# Fitting a nanobody to a Parabacteroides DUF3859 domain

The surface in question is a stretch of β-strands and neighbouring loops, with aromatic side chains lying among charged ones. It belongs to a DUF3859 domain-containing protein from an unclassified Parabacteroides, and the binder is a 119-residue nanobody. All structures and outcomes here are computed, and none has been checked by experiment.

The target: MPKIAPVFSIKSYGLYTAWDRGSKDLPKIIKHTLDIPAELGVEFGFILSVKKGKGEILEYCIDHPPFCDEDGKVMPPFVGTYFVNSNDFEFFLGDTIWEPADDKRGTWTLVVSYKGKEVARKCFNIF

The starting nanobody: QVQLVESGGGLVQAGGSLRLSCAASGSISRIDSMGWYRQAPGKQRELVAAIYQDGTAIYADSVKGRFTISRDNAKNTVYLQMNSLKPGDTAVYYCNLNGRGKRSRYTYWGQGTQVTVSS

Here is the predicted structure of the unmutated complex.
């Protein structure tokens, strides 16, 4: 009967090992930092720990510098969801720097929300 | 680049059914998730349903039991079967794709398809 509210915490943030997003394994933390080099292949973001949230839906948003798609239109923020499939759940929110690296420089704001309320945020500076 | 082509919207009486389709084409290496959002006049865009790489499907509470999301991996197409439609389901429905290609991450949106449920 009582539904205990999920507990959210950022487990790690910064630079990570290269990650296959189809893999069950999360990337491993290399360095805790908010300052990310604008180099191809650099993986950055944070790992969010979610306790007691089995069955819940999280929403994420990655707001990024105004780089363009191949049609010259500014790309919108990256938006999606994660399904929490256990009561001891971890998930990585982040990105890998891709070409051209230069237009990725600037502020990247990564936000996770639950039922319309922000539960995690990190702002990275890609330099 | 990825293009999303939506179809299947229209006008339907309450209690009726519609099936939305969204086909993804272009340079797609891996799709992490595809899904549907909707936006009614004067409201914010909201999640309706999503399906993940592993086949897991999720639904907003307001549509559970009435809507079913499915996919055809061979065609990179996601479907939304909408049964027992209510006037409150009236909205523009947008296809969403999150995935990987030569770029690290991308999110694409379709242009939307109107669903109107008359009483």
């Amino acid at each position: 009967m009582p539904k205990i509210a999920p507990v959210f915490s950022i487990k790690s943030y910064g630079l990570y090992t290269a990650w296959d997003r189809g893999s069950k394994d999360l990337p491993k933390i290399i360095k805790h930092t908010l300052d990310i080099p604008a180099e191809l292949g650099v993986e950055f973001g944070f790992i969010l720990s979610v306790k007691k949230g089995k069955g819940e839906i999280l929403e994420y948003c990655i707001d990024h510098p105004p780089f363009c798609d191949e049609d010259g239109k500014v790309m919108p923020p990256f938006v999606g969801t994660y399904f929490v499939n256990s009561n001891d759940f971890e998930f990585f929110l982040g990105d890998t720097i891709w070409e051209p690296a230069d237009d990725k420089r600037g502020t990247w704001t990564l936000v996770v929300s639950y039922k319309g309320k922000e539960v995690a945020r990190k702002c990275f500076n890609i330099f | 680049q990825v293009q999303l082509v939506e179809s299947g919207g229209g006008l339907v009486q309450a209690g009726g059914s519609l099936r939305l389709s969204c086909a993804a084409s272009g340079s797609i290496s891996r799709i992490d998730s595809m899904g549907w959002y909707r936006q009614a006049p004067g409201k914010q865009r909201e999640l309706v349903a999503a399906i993940y790489q592993d086949g897991t499907a999720i639904y907003a509470d307001s549509v559970k039991g009435r809507f079913t999301i499915s996919r055809d991996n061979a065609k990179n197409t996601v479907y939304l079967q909408m049964n027992s439609l209510k006037p409150g389901d009236t909205a523009v429905y947008y296809c969403n794709l999150n995935g990987r290609g030569k770029r690290s991450r991308y999110t694409y949106w379709g242009q939307g398809t109107q669903v109107t449920v008359s009483s």

Numbering runs sequentially along each chain, with no antibody scheme. Swaps are always in the binder, and each candidate is built on the current lead, which changes only when a candidate beats it. The first lead is the starting nanobody, which cannot be placed reliably on the target.

## The CDR3 loop

Does arginine in place of Ser104 damage binding? With the starting pose uncertain, this CDR3 serine has no known partner. It doesn't: predicted binding improves, and the candidate becomes the current lead. Arg104 lies against the target's Trp98, and a flat, positive guanidinium group suits an aromatic ring, which may help settle the loop.

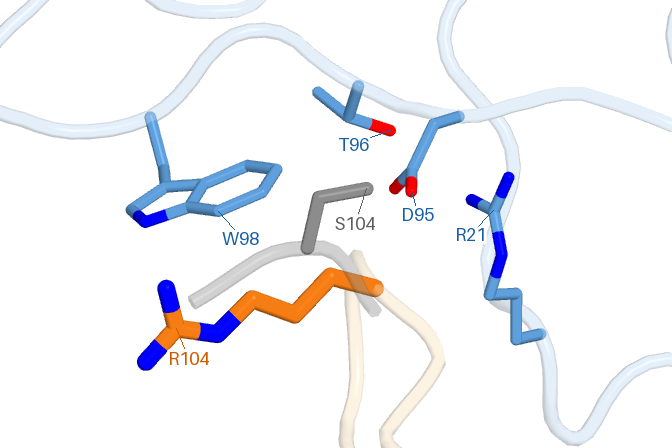
Arginine in place of Ser104 near the target's Arg21, Asp95, Thr96 and Trp98, with the old side chain gray, the new one orange and the target blue. Dashes in these pictures mark polar contacts in a single prediction; some don't hold up in repeat predictions, and the text doesn't count them.

Is a candidate with phenylalanine in place of Arg105 worse than the current lead? This arginine hydrogen-bonds to the target's Tyr60 and Gly94 backbone and rests on Ile62 and Phe78, despite the like charge of Arg21 nearby. Yes, it is predicted to be far worse, with no dependable pose. A phenyl ring cannot make those hydrogen bonds, which probably matters more than removing the repulsion.

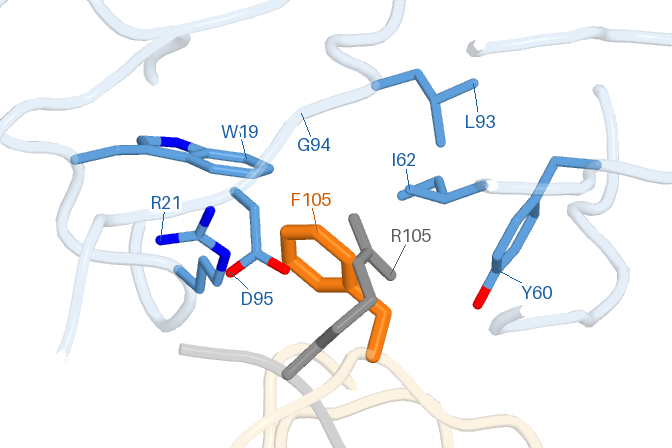
Phenylalanine in place of Arg105, with the target's Arg21, Tyr60, Ile62 and Gly94.

## The CDR1 and CDR2 edges

How does binding shift, if at all, with glutamate in place of Asp32 and isoleucine in place of Thr56? Asp32, in CDR1, has no lasting contact, while Thr56, in CDR2, grazes the target's Phe83. The prediction shifts downward, and the pose becomes uncertain. Such sparse contacts don't explain the drop, and neither swap can be singled out.

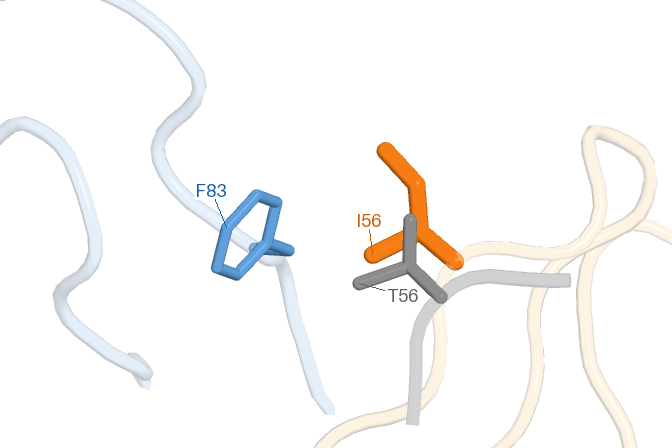
Isoleucine in place of Thr56, beside the target's Phe83.

Does phenylalanine in place of Arg30 reduce affinity? This CDR1 arginine only brushes the target's Gly22. Yes, predicted affinity falls sharply, and the binder can no longer be placed reliably. Losing so light a contact hardly accounts for that, though a bulky ring may sit badly in this loop.

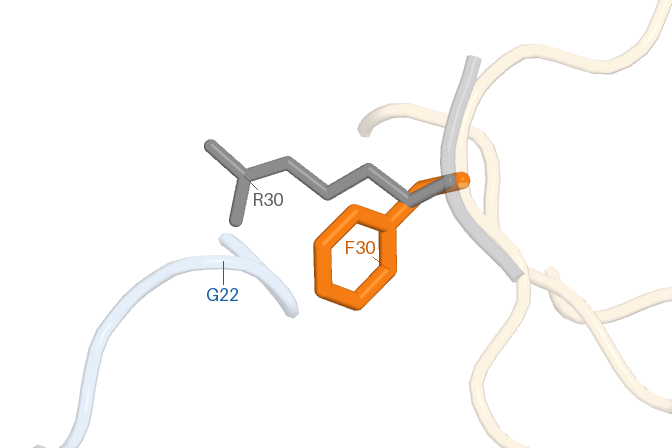
Phenylalanine in place of Arg30, near the target's Gly22.

## The strand from Phe78 to Phe83 on the target

Does binding survive glutamine in place of Thr107? The threonine, in CDR3, leans on the target's Phe78. Yes, and the model has it improving greatly, so this becomes the current lead. Gln107 keeps the Phe78 contact and hydrogen-bonds to the backbone of the target's Val79, probably thanks to its longer reach.

The surroundings adjust too. The binder's Arg103 and Arg105 gain salt bridges to the target's Glu43 and Asp95, respectively. Meanwhile the binder's Asn98 gives up its hydrogen bond to the Val79 backbone, and Arg103 loses a backbone hydrogen bond to the target's Arg21.

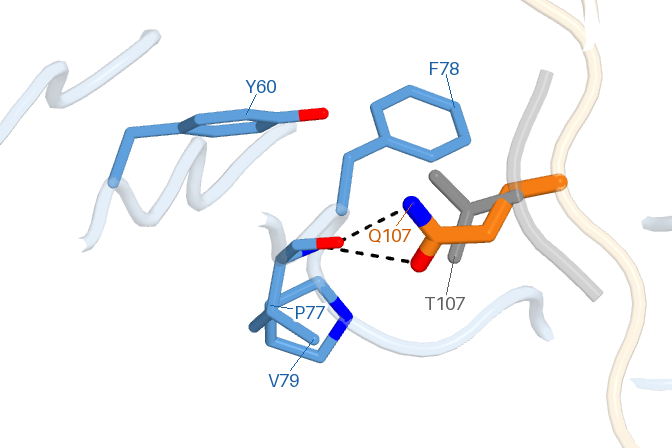
Glutamine in place of Thr107, with the target's Tyr60, Pro77, Phe78 and Val79.

Is binding damaged by asparagine in place of Tyr52? This CDR2 tyrosine sits against the target's Phe83 and hydrogen-bonds to Thr81 and to the backbone of both. It is: modelled binding suffers badly, and no trustworthy pose remains. Asparagine is polar but likely too short to do the work of both ring and hydroxyl.

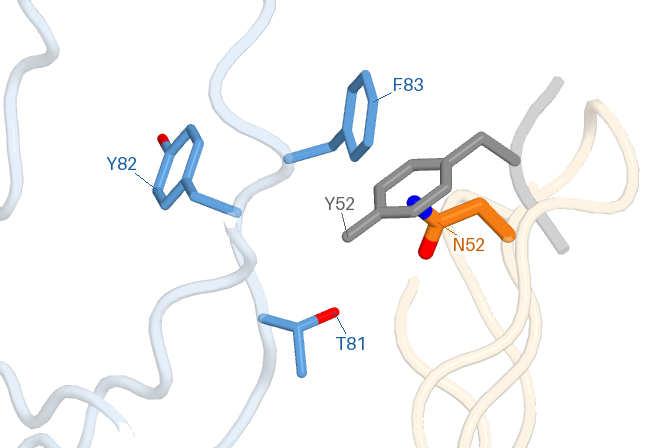
Asparagine in place of Tyr52, with the target's Thr81, Tyr82 and Phe83.

Does a candidate with alanine in place of Tyr52 and arginine in place of Tyr59 bind worse? Tyr52 holds the strand as before, while Tyr59, also in CDR2, skims the target's Ile57. Yes, far worse in the prediction. Ala52 still meets Phe83 but makes no hydrogen bonds, and Arg59 finds no regular partner.

The binder's framework also loses contacts, from Leu47 to the target's Thr81 and from Asp61 to its Lys115. The binder's Asn98 regains the Val79 backbone and its Trp109 meets the target's Pro76, apparently without compensating. The missing tyrosine at 52 is a plausible cause, though the pair cannot be separated.

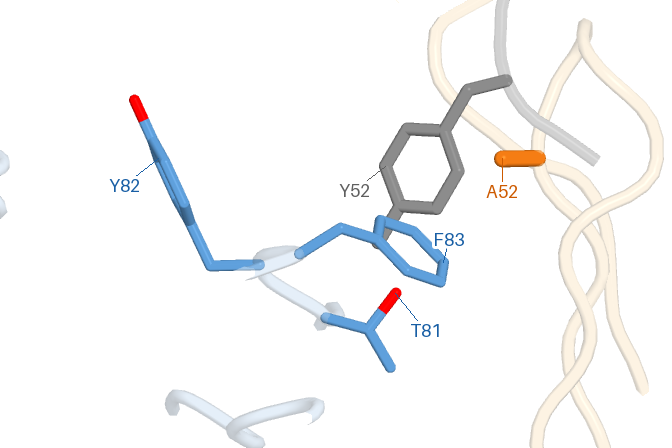
Alanine in place of Tyr52, with the target's Thr81, Tyr82 and Phe83.

## Around the target's Asp20 and Arg21

Which way does binding move with glutamate in place of Arg104? The arginine lies against the target's Trp98. It is predicted to move downward. Glu104 leaves the tryptophan and only just reaches the target's Arg21. A carboxylate is a poor partner for an electron-rich ring, and the nearby opposite charge seems not to make up for it.

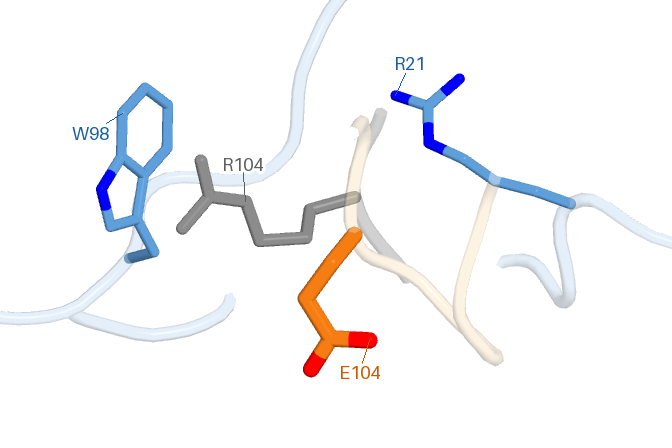
Glutamate in place of Arg104, with the target's Arg21 and Trp98.

Does threonine in place of Arg30 lower affinity? In the current lead, Arg30 forms a salt bridge with the target's Asp20. No, predicted affinity seems steady, and the lead stays. Thr30 has no lasting contact, and the binder's Tyr52 loses its hydrogen bond to the target's Phe83 backbone. The salt bridge may be worth little, as is common for those exposed to water.

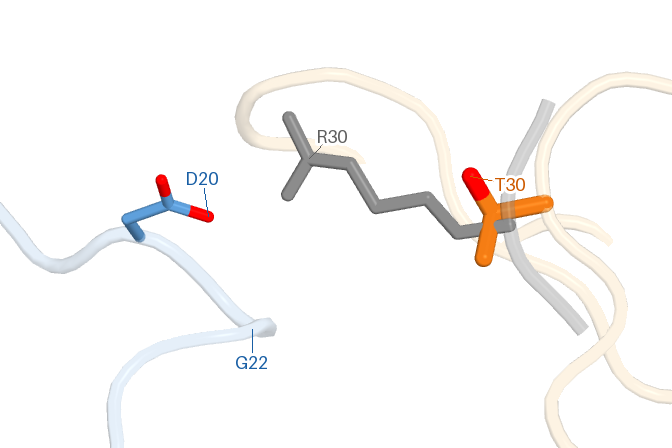
Threonine in place of Arg30, near the target's Asp20 and Gly22.

Does binding come through intact with histidine in place of Arg105? The arginine now pairs with the target's Asp95, besides bonding to Tyr60 and Gly94 and resting on Phe78. No, computed binding weakens greatly. His105 makes only glancing contact with the target's Arg21, Tyr60, Ile62 and Asp95, and the salt bridges of the binder's Asp61 and Arg103 disappear. Histidine is probably too short and too rarely charged to substitute.

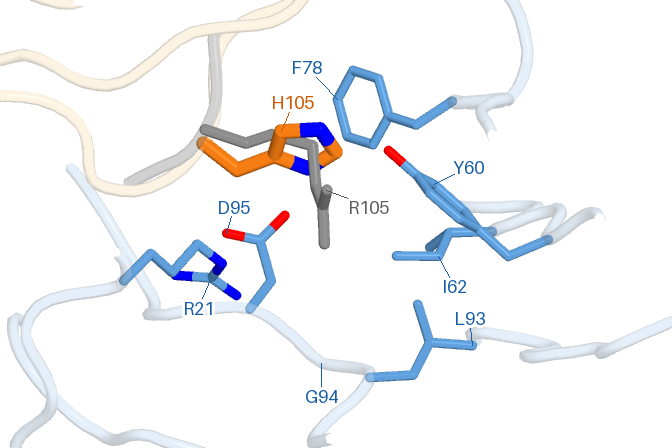
Histidine in place of Arg105, with the target's Tyr60, Phe78, Gly94 and Asp95.

Does serine in place of Arg30 harm binding? Again the old side chain pairs with the target's Asp20. It doesn't: predicted binding is stable, leaving the lead unchanged. Ser30 makes no consistent contact, further suggesting that this salt bridge is dispensable.

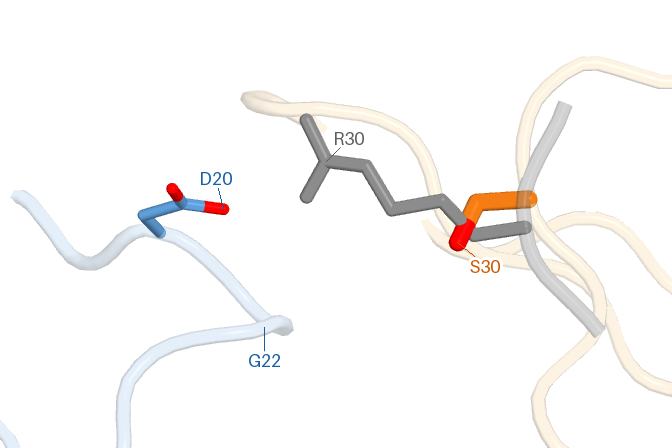
Serine in place of Arg30, near the target's Asp20 and Gly22.

## Where CDR3 meets the target's strands

Is valine in place of Arg105 worse for binding? The arginine links the target's Tyr60, Phe78, Gly94 and Asp95. Yes, the prediction is far worse, and the pose is unresolved. A short, branched hydrocarbon presumably cannot span those partners or satisfy the polar ones.

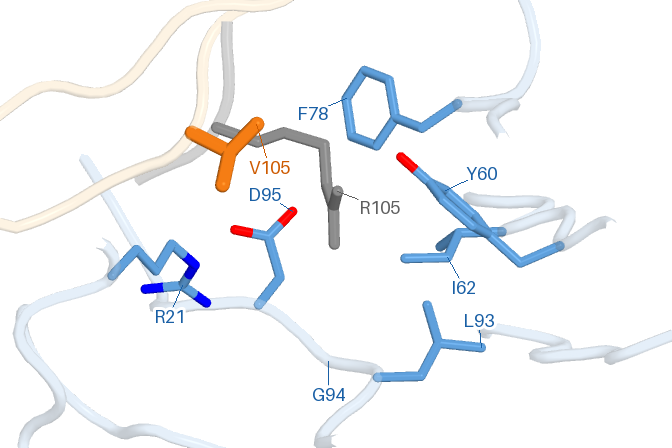
Valine in place of Arg105, with the target's Tyr60, Phe78, Gly94 and Asp95.

How does binding respond to valine in place of Ile58 together with leucine in place of Arg105? Ile58, in CDR2, nestles against the target's Ile57, Thr81 and Phe83, and Arg105 has the network just described. Modelled binding drops steeply. Val58 loses Thr81, and Leu105 rests only on the target's Arg21. The binder's Arg103 picks up contacts with the target's Arg21 and Thr96, and Gln107 settles against Val79. The other results at 105 make leucine the likelier cause, but valine may contribute.

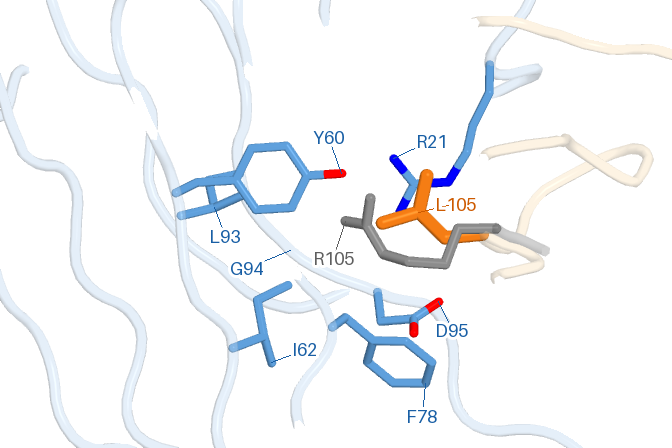
Leucine in place of Arg105, with the target's Arg21, Tyr60, Gly94 and Asp95.

Is affinity reduced by threonine in place of both Asn98 and Arg103? In CDR3, Asn98 lightly touches the target's Tyr60 and Val79. Arg103 lies along the target's Ala18 and Gly41, hydrogen-bonds to the Gly41 backbone, pairs with Glu43 and bonds through its own backbone to Thr96. Yes, expected affinity is much lower. Thr98 keeps the light contacts, but Thr103 retains only the bond to Thr96, and the binder's Asp61 loses its salt bridge. That points toward position 103 without isolating it.

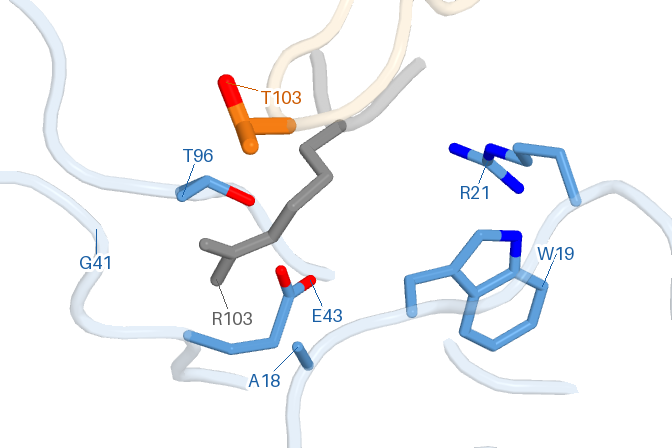
Threonine in place of Arg103, with the target's Ala18, Gly41, Glu43 and Thr96.

Does binding survive isoleucine in place of Arg30 plus glycine in place of Lys102? Arg30 pairs with the target's Asp20, while Lys102, in CDR3, brushes Asp20 and Arg21. Yes, and it is predicted to improve, so both swaps enter the current lead. Ile30 has no regular partner, but Gly102 makes a backbone-to-backbone hydrogen bond with the target's Arg21. The binder's Arg103 gains contact with the target's Trp19 and Thr96, and Arg105 with Arg21. Glycine's flexibility may let the loop sit closer, though neither swap is tested alone.

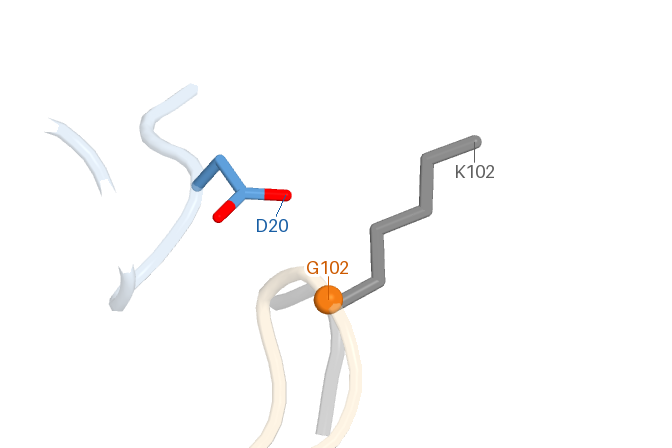
Glycine in place of Lys102, near the target's Asp20.

Do glutamine in place of Tyr52 and glycine in place of Arg105 damage binding? Tyr52 holds the target's Thr81 and Phe83, while Arg105 engages its Arg21, Tyr60, Phe78, Gly94 and Asp95. They do: predicted binding suffers severely, with no reliable placement. Two sets of hydrogen bonds and packing contacts are disturbed together, and either loss could be enough.

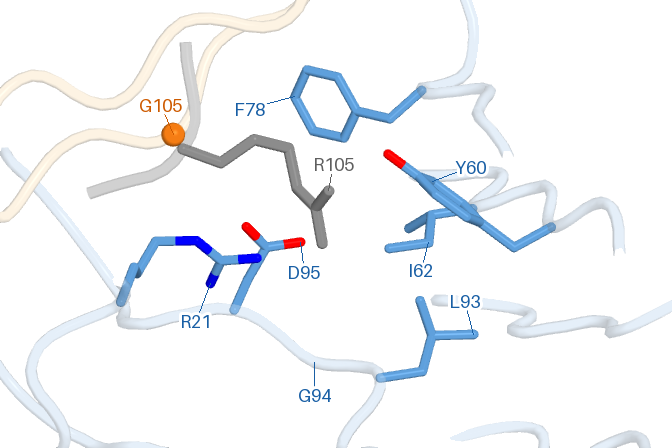
Glycine in place of Arg105, laid onto the earlier design's pose, with the target's Arg21, Tyr60, Gly94 and Asp95.

## What this target wants

The best design carries Ile30, Gly102, Arg104 and Gln107. It has a confidently modelled interface and is predicted to bind far better than the start.

Its sequence: QVQLVESGGGLVQAGGSLRLSCAASGSISIIDSMGWYRQAPGKQRELVAAIYQDGTAIYADSVKGRFTISRDNAKNTVYLQMNSLKPGDTAVYYCNLNGRGGRRRYQYWGQGTQVTVSS

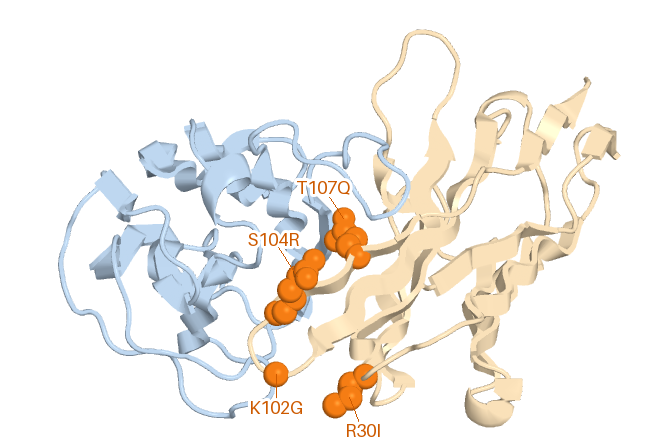
The whole final complex, with the target pale blue, the binder pale orange and the side chains that differ from the start as orange spheres.

The predictions favor three consecutive arginines in CDR3. Arg103 reaches the target's Glu43 and Gly41, Arg104 covers Trp98, and Arg105 joins Tyr60, Gly94 and Asp95 while resting on Phe78. They also favor glutamine at 107, long enough to bond to the target's Val79 backbone, and glycine at 102, tested only alongside Ile30.

In CDR2, they favor tyrosine at 52, with a ring for the target's Phe83 and hydrogen bonds along that strand. The binder's Thr56 and Ile58 add packing there. From the framework, Tyr37 and Trp109 meet the target's Val79, Leu47 meets Thr81 and Asp61 pairs with Lys115, though none of these four is varied.

Position 30 appears to need no charge, accepting serine or threonine. What the predictions argue against is phenylalanine at 30, an acid at 104, and trading Tyr52 or Arg105 for side chains that lack their reach and hydrogen bonding.